# Reading a nanobody's interface with FadA

The starting design is a 119-residue nanobody modelled against a helical face of FadA, an adhesion protein from Fusobacterium. Nothing here was measured: all structures and effects on binding are computed.

Target sequence: MKKILVGCILAVSVASYSATDVMSTLEQLELNLKQLEAEEKAMYNQRKAEAEEAERTLANQRKMYAEISEKEKKISSVKDNKFYKDQYQELAKKYGEAKKELEIDMKKQEEIINIFEAIK

Starting nanobody: EVQLVESGGGVVQPGRSLRLSCAASGFTFSDYIMSWVRQAPGKGLEWIGDIYESDLTLYNPSLKSLVTISRDDSTNTLYLQMNSLRAEDTAIYYCAKGFGGLIEDLDLWGKGTLVTVSS

Numbering runs sequentially along each chain, without an antibody scheme. Residues belong to the binder unless identified as the target's.

CDR2 supplies much of the interface. Asp50 and Glu53 form salt bridges with FadA's Arg62 and Lys99, respectively, while Tyr52 rests against the target's Tyr65 and Met106. CDR1, CDR3 and the framework add further packing. Each mutant is compared with its parent, the best design so far.

## CDR1 and its neighbours

Problem: Would you keep the Ile33 to Phe mutant or drop it?

Solution: Drop it; predicted binding suffers badly. In the parent, Ile33 of CDR1 sits against FadA's Tyr65, whereas the mutant cannot be placed reliably. A phenyl ring may be too bulky for this spot.

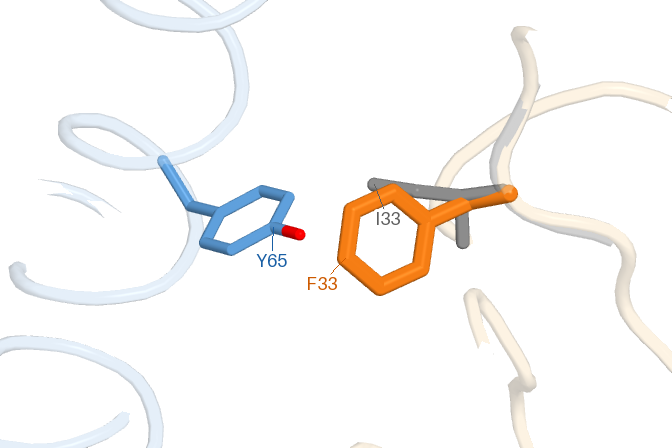
Ile33 to Phe, overlaid on the parent's pose near FadA's Tyr65, with the old side chain gray, the new one orange and the target blue. Here and below, any dashes link polar atoms that lie close in one sampled model; the discussion ignores those that don't recur across predictions.

Problem: Would Ile33 to Tyr, Ser54 to Leu and Leu58 to Tyr together compromise the binder's hold?

Solution: Yes, severely, according to the prediction. The original residues touch FadA's Tyr65, Glu103 and Glu110, respectively, and the mutant finds no convincing pose. Leucine cannot make serine's side-chain hydrogen bond, and position 33 again carries a ring, but no single change can be blamed.

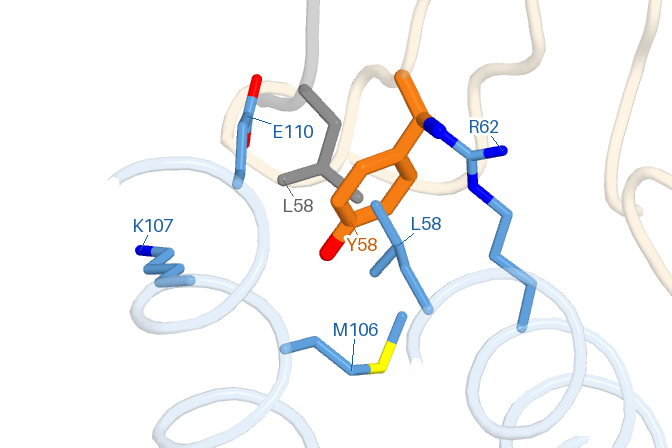
Leu58 to Tyr, with FadA's Leu58, Arg62, Met106, Lys107 and Glu110.

## Along CDR3 and CDR2

Problem: Say we change Phe99 to Asp and Leu102 to Gln in CDR3. Gain, loss or no real change?

Solution: A predicted gain, and this mutant becomes the parent. Asp99 lies against FadA's Ala66 as phenylalanine did, while Gln102 gives up leucine's contact with the target's Lys63. These contacts do not explain the improvement.

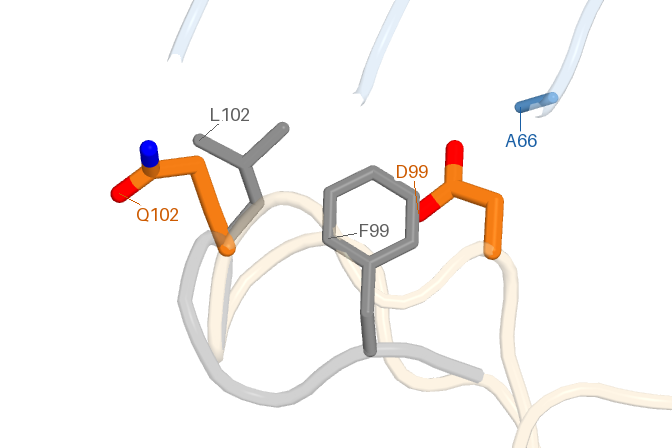
Phe99 to Asp and Leu102 to Gln near FadA's Ala66, with the old binder overlaid on the new pose.

Problem: Is Leu58 to Gln, in CDR2, one to keep or drop?

Solution: Drop it; modelled binding weakens. Glutamine retains the contact with FadA's Glu110 and reaches the target's own Leu58 and Arg62, while Tyr52 gains a hydrogen bond to that arginine. However, Asp31 loses its backbone hydrogen bond to FadA's Lys73, and Asp99 leaves the target's Ala66. New contacts nearby may not repay losses elsewhere.

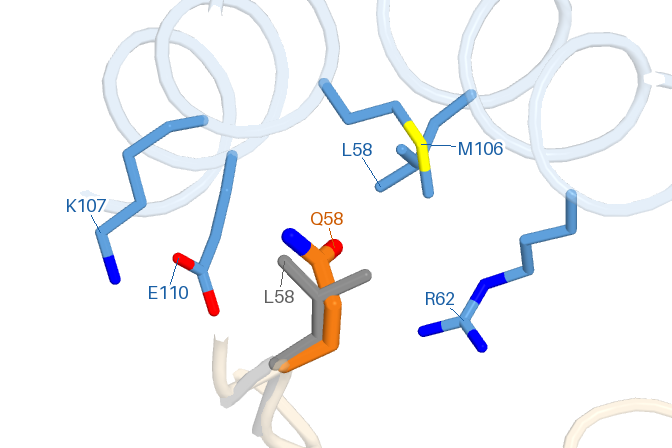
Leu58 to Gln, with FadA's Leu58, Arg62, Met106, Lys107 and Glu110.

Problem: Is Leu56 to Met likely to loosen the hold?

Solution: Unlikely; the hold is predicted to tighten, and the change is carried forward. Like leucine, methionine lies against FadA's Glu103 and Lys107, but it also reaches the target's Met106. Its longer, flexible side chain may fit this surface better, even though Glu53 loses a hydrogen bond to FadA's Ser69.

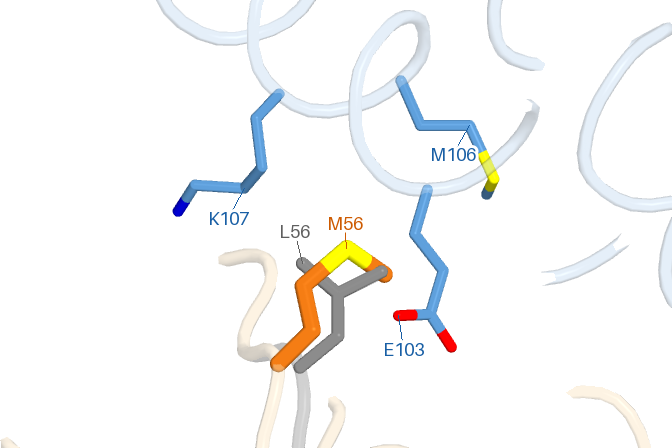
Leu56 to Met, with FadA's Glu103, Met106 and Lys107.

Problem: Suppose we introduce Thr57 to Val and Gly101 to Ala. Gain, loss or neither?

Solution: No real change is predicted, so the parent stays. Position 57 hydrogen-bonds to FadA's Lys107 through its backbone, which valine does too. Ala101 settles against the target's Arg62, which glycine only grazes, without evident benefit to the pair.

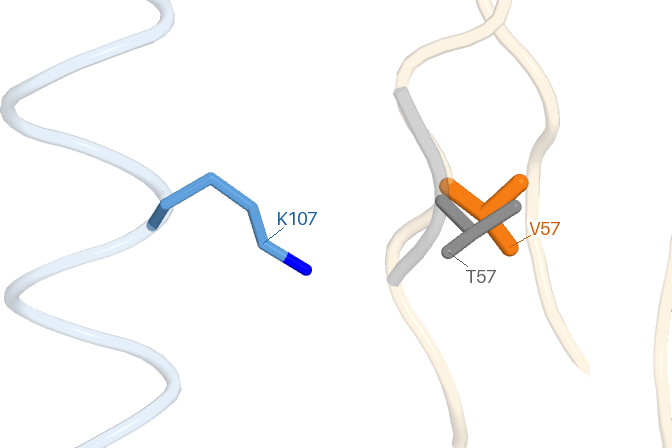
Thr57 to Val, with FadA's Lys107.

Problem: Would you keep a mutant combining Asp50 to Ser with Ser54 to Lys?

Solution: Drop it; computed binding falls sharply, and no dependable pose emerges. Serine cannot replace the salt bridge to FadA's Arg62, and a long lysine replaces the small residue that hydrogen-bonds to the target's Glu103. Either change could be responsible.

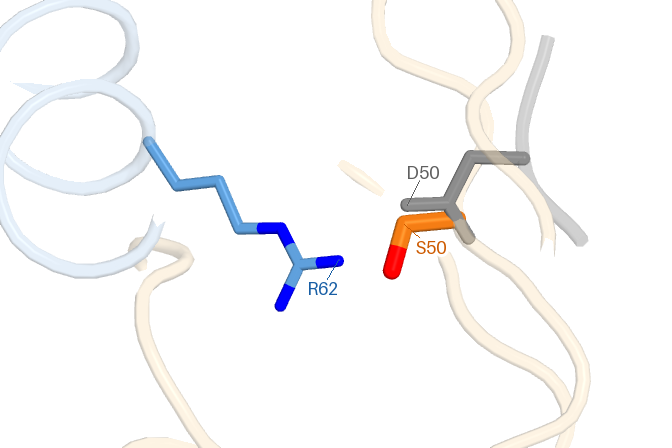
Asp50 to Ser, with FadA's Arg62.

Problem: Would Asp55 to Gly plus Asp99 to Phe compromise the hold?

Solution: Unlikely; the predicted hold stays about the same, and the parent is retained. Position 55 has no lasting target contact either way. Where aspartate rests on FadA's Ala66, phenylalanine only brushes that residue and the target's Arg62. Meanwhile, Glu53 trades a hydrogen bond to FadA's Tyr65 for one to its Ser69.

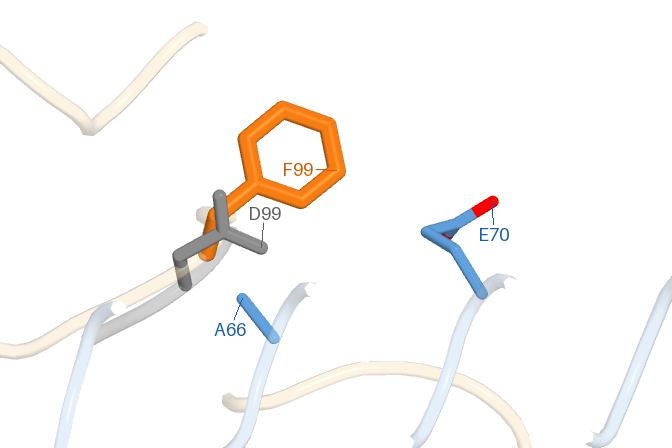
Asp99 to Phe, with FadA's Ala66 and Glu70.

Problem: Say we build in Tyr59 to Asn and Gly100 to Glu. Does binding rise, fall or stay level?

Solution: It falls steeply in the prediction, leaving no trustworthy pose. In the parent, the Tyr59 backbone hydrogen-bonds to FadA's Glu110, and Gly100 skims the target's Arg62. Losing a ring or adding bulk at the glycine could reshape a loop, but this mutant cannot separate the two.

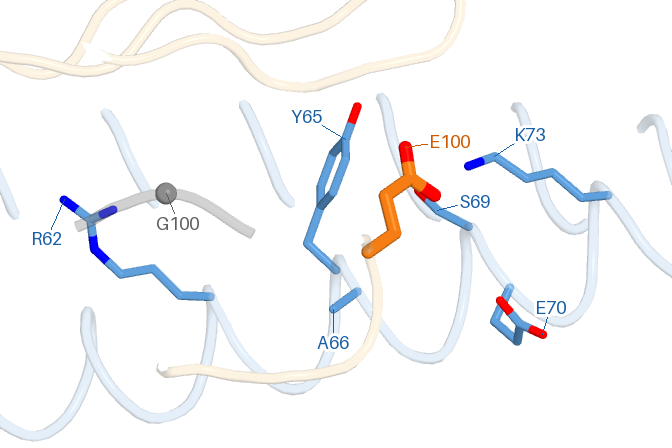
Gly100 to Glu, overlaid on the parent's pose, with FadA's Arg62, Tyr65, Ala66, Ser69, Glu70 and Lys73.

## Around FadA's Tyr65

Problem: Keep or drop the combination of Ile33 to Val, Tyr52 to Phe and Asp99 to Phe?

Solution: Keep it; predicted binding improves, making this the new parent. Val33 retreats to a glancing contact with FadA's Tyr65, while Phe52 preserves the packing against the target's Tyr65 and Met106. Phe99 extends beyond FadA's Ala66 to its Ser69, Glu70 and Lys73.

Elsewhere, Tyr32 meets the target's Lys73 and Leu58 meets its Met106, although Glu53 approaches the like charge of FadA's Glu103. Phe99 brought no gain alongside Gly55, so its broader fit may depend on the accompanying changes.

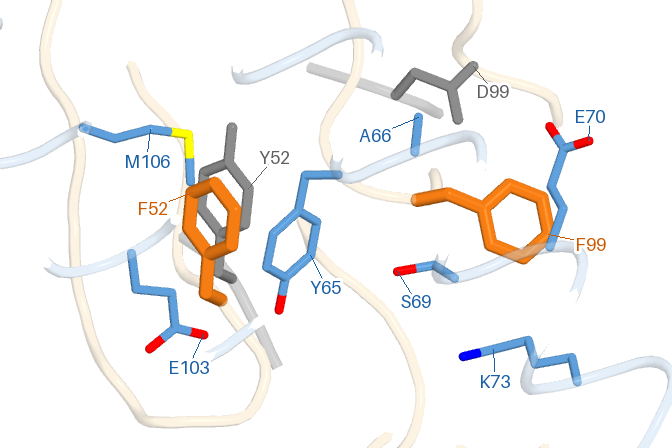
Tyr52 to Phe and Asp99 to Phe, with FadA's Tyr65, Ala66, Ser69, Glu70, Lys73, Glu103 and Met106.

Problem: Would Phe52 to Val weaken the binder's grip?

Solution: Yes, a large loss is expected, and the mutant has no reliable placement. Valine is hydrophobic too, but is probably too short to span FadA's Tyr65 and Met106 as the ring does.

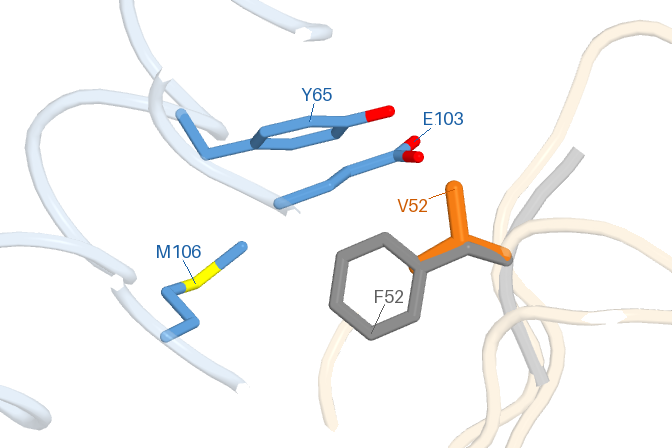
Phe52 to Val, overlaid on the parent's pose, with FadA's Tyr65, Glu103 and Met106.

## The CDR3 glycines and adjoining loops

Problem: Say we combine Thr57 to Asn, Gly100 to Gln and Gly101 to Asp. Gain, loss or no real change?

Solution: A large predicted loss, with the binder in a different pose. In this parent, both glycines make backbone hydrogen bonds to FadA's Arg62, and Thr57 makes one to its Lys107. All of these disappear, and Asp101 merely grazes the target's Ser77. Even backbone contacts can depend on which side chains a loop carries.

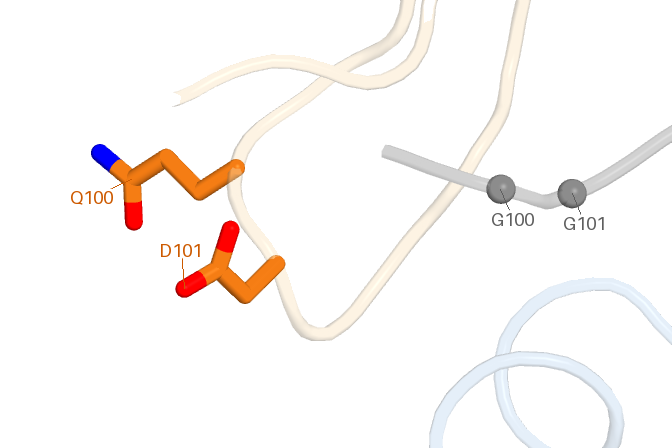
Gly100 to Gln and Gly101 to Asp, with the old binder overlaid on the new pose.

Problem: Would you keep Gly100 to Glu on its own?

Solution: Drop it; modelled binding suffers. Glutamate might seem a natural partner for FadA's Arg62, yet it loses glycine's backbone bond there and finds no stable contact. Tyr32 also leaves the target's Lys73. Met56 regains contact with FadA's Met106 and Glu53 no longer crowds its Glu103, but these apparently do not compensate.

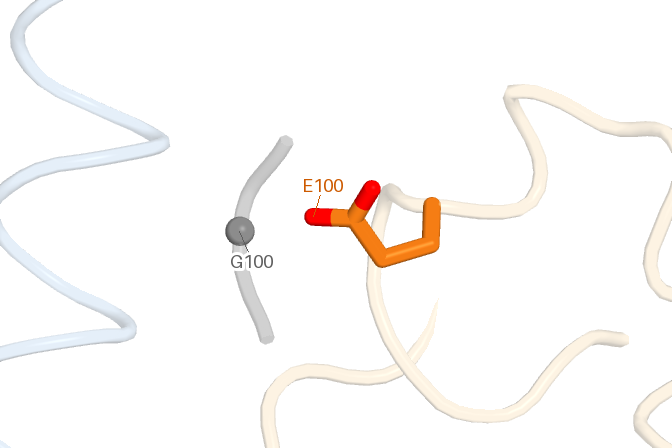
Gly100 to Glu, with the old binder overlaid on the new pose.

Problem: Would Tyr32 to Val with Phe52 to Pro compromise the hold?

Solution: Yes, the predicted hold is far weaker, with no credible pose. The mutant gives up one ring against FadA's Lys73 and another against its Tyr65 and Met106. Proline may also distort CDR2.

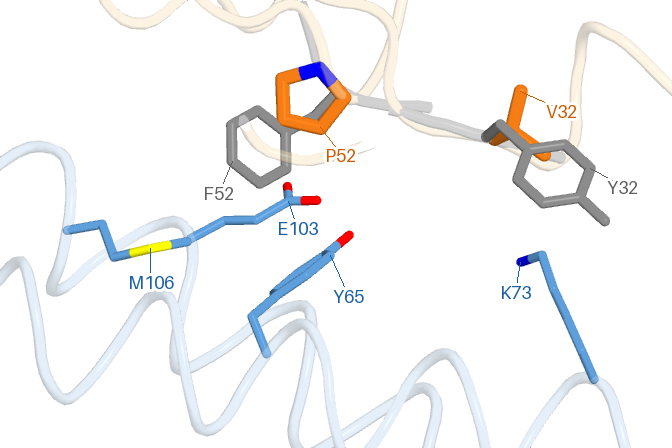
Tyr32 to Val and Phe52 to Pro, overlaid on the parent's pose, with FadA's Tyr65, Lys73, Glu103 and Met106.

Problem: Suppose we change Asp31 to Gln, Phe52 to Asp and Leu58 to Asp. Gain, loss or neither?

Solution: A heavy computed loss, and the binder's position becomes uncertain. The parent's Asp31 backbone bonds to FadA's Lys73, while Phe52 and Leu58 both cover its Met106. Acids probably suit that hydrophobic side chain poorly, especially near the target's Glu103 and Glu110, though the changes are not isolated.

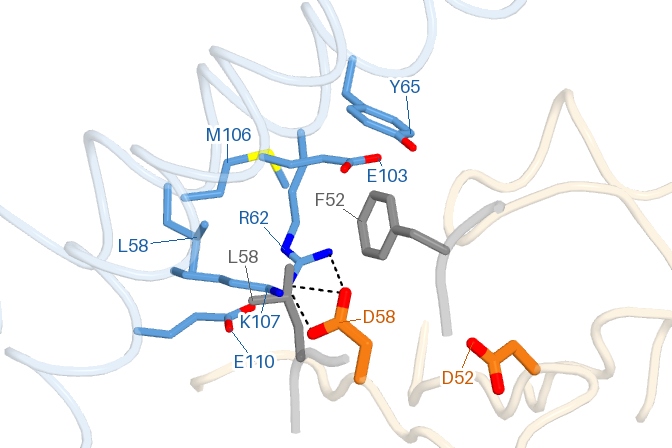
Phe52 to Asp and Leu58 to Asp, with FadA's Leu58, Arg62, Tyr65, Glu103, Met106, Lys107 and Glu110.

Problem: Would you keep or drop Gly100 to Ile?

Solution: Drop it; binding is expected to weaken. The backbone bond to FadA's Arg62 vanishes and isoleucine makes no lasting contact, although Glu53 again avoids the target's Glu103. Since acidic and hydrophobic replacements both fare worse, the loop probably needs glycine's small size or flexibility.

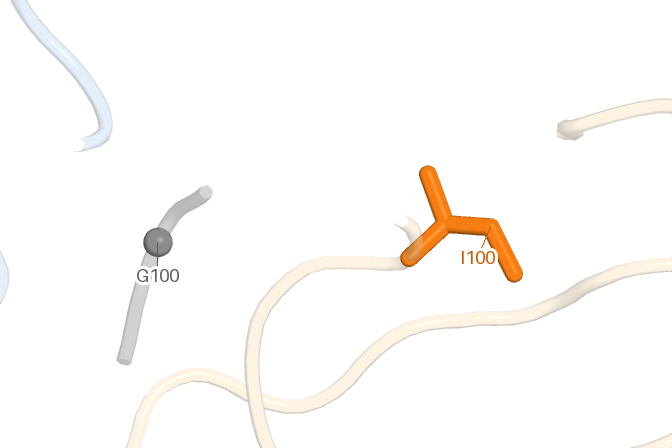
Gly100 to Ile, with the old binder overlaid on the new pose.

## The whole interface

The best design differs from the start by Ile33 to Val, Tyr52 to Phe, Leu56 to Met and Leu102 to Gln, with position 99 back at phenylalanine. It is predicted to bind far better, and its interface is modelled with confidence.

Final sequence: EVQLVESGGGVVQPGRSLRLSCAASGFTFSDYVMSWVRQAPGKGLEWIGDIFESDMTLYNPSLKSLVTISRDDSTNTLYLQMNSLRAEDTAIYYCAKGFGGQIEDLDLWGKGTLVTVSS

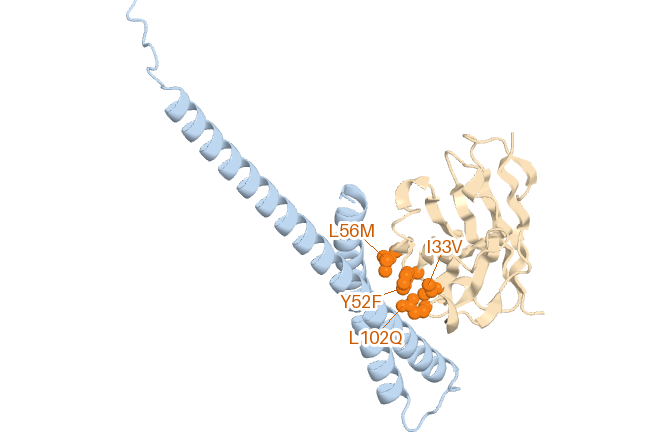
The final complex, with FadA pale blue, the nanobody pale orange and side chains that differ from the start as orange spheres.

Against FadA, the predictions favor an aromatic ring at binder position 52, spanning the target's Tyr65 and Met106, supported by methionine at 56 and leucine at 58. The favored design retains the salt bridges of Asp50 and Glu53 and the hydrogen bond of Ser54, though none is tested alone. In CDR3, it places Phe99 along the helix and presents the backbones of Gly100 and Gly101 to FadA's Arg62.

The predictions argue against a bulky ring at 33, a non-aromatic residue at 52, a polar replacement at 58 or an added side chain at 100.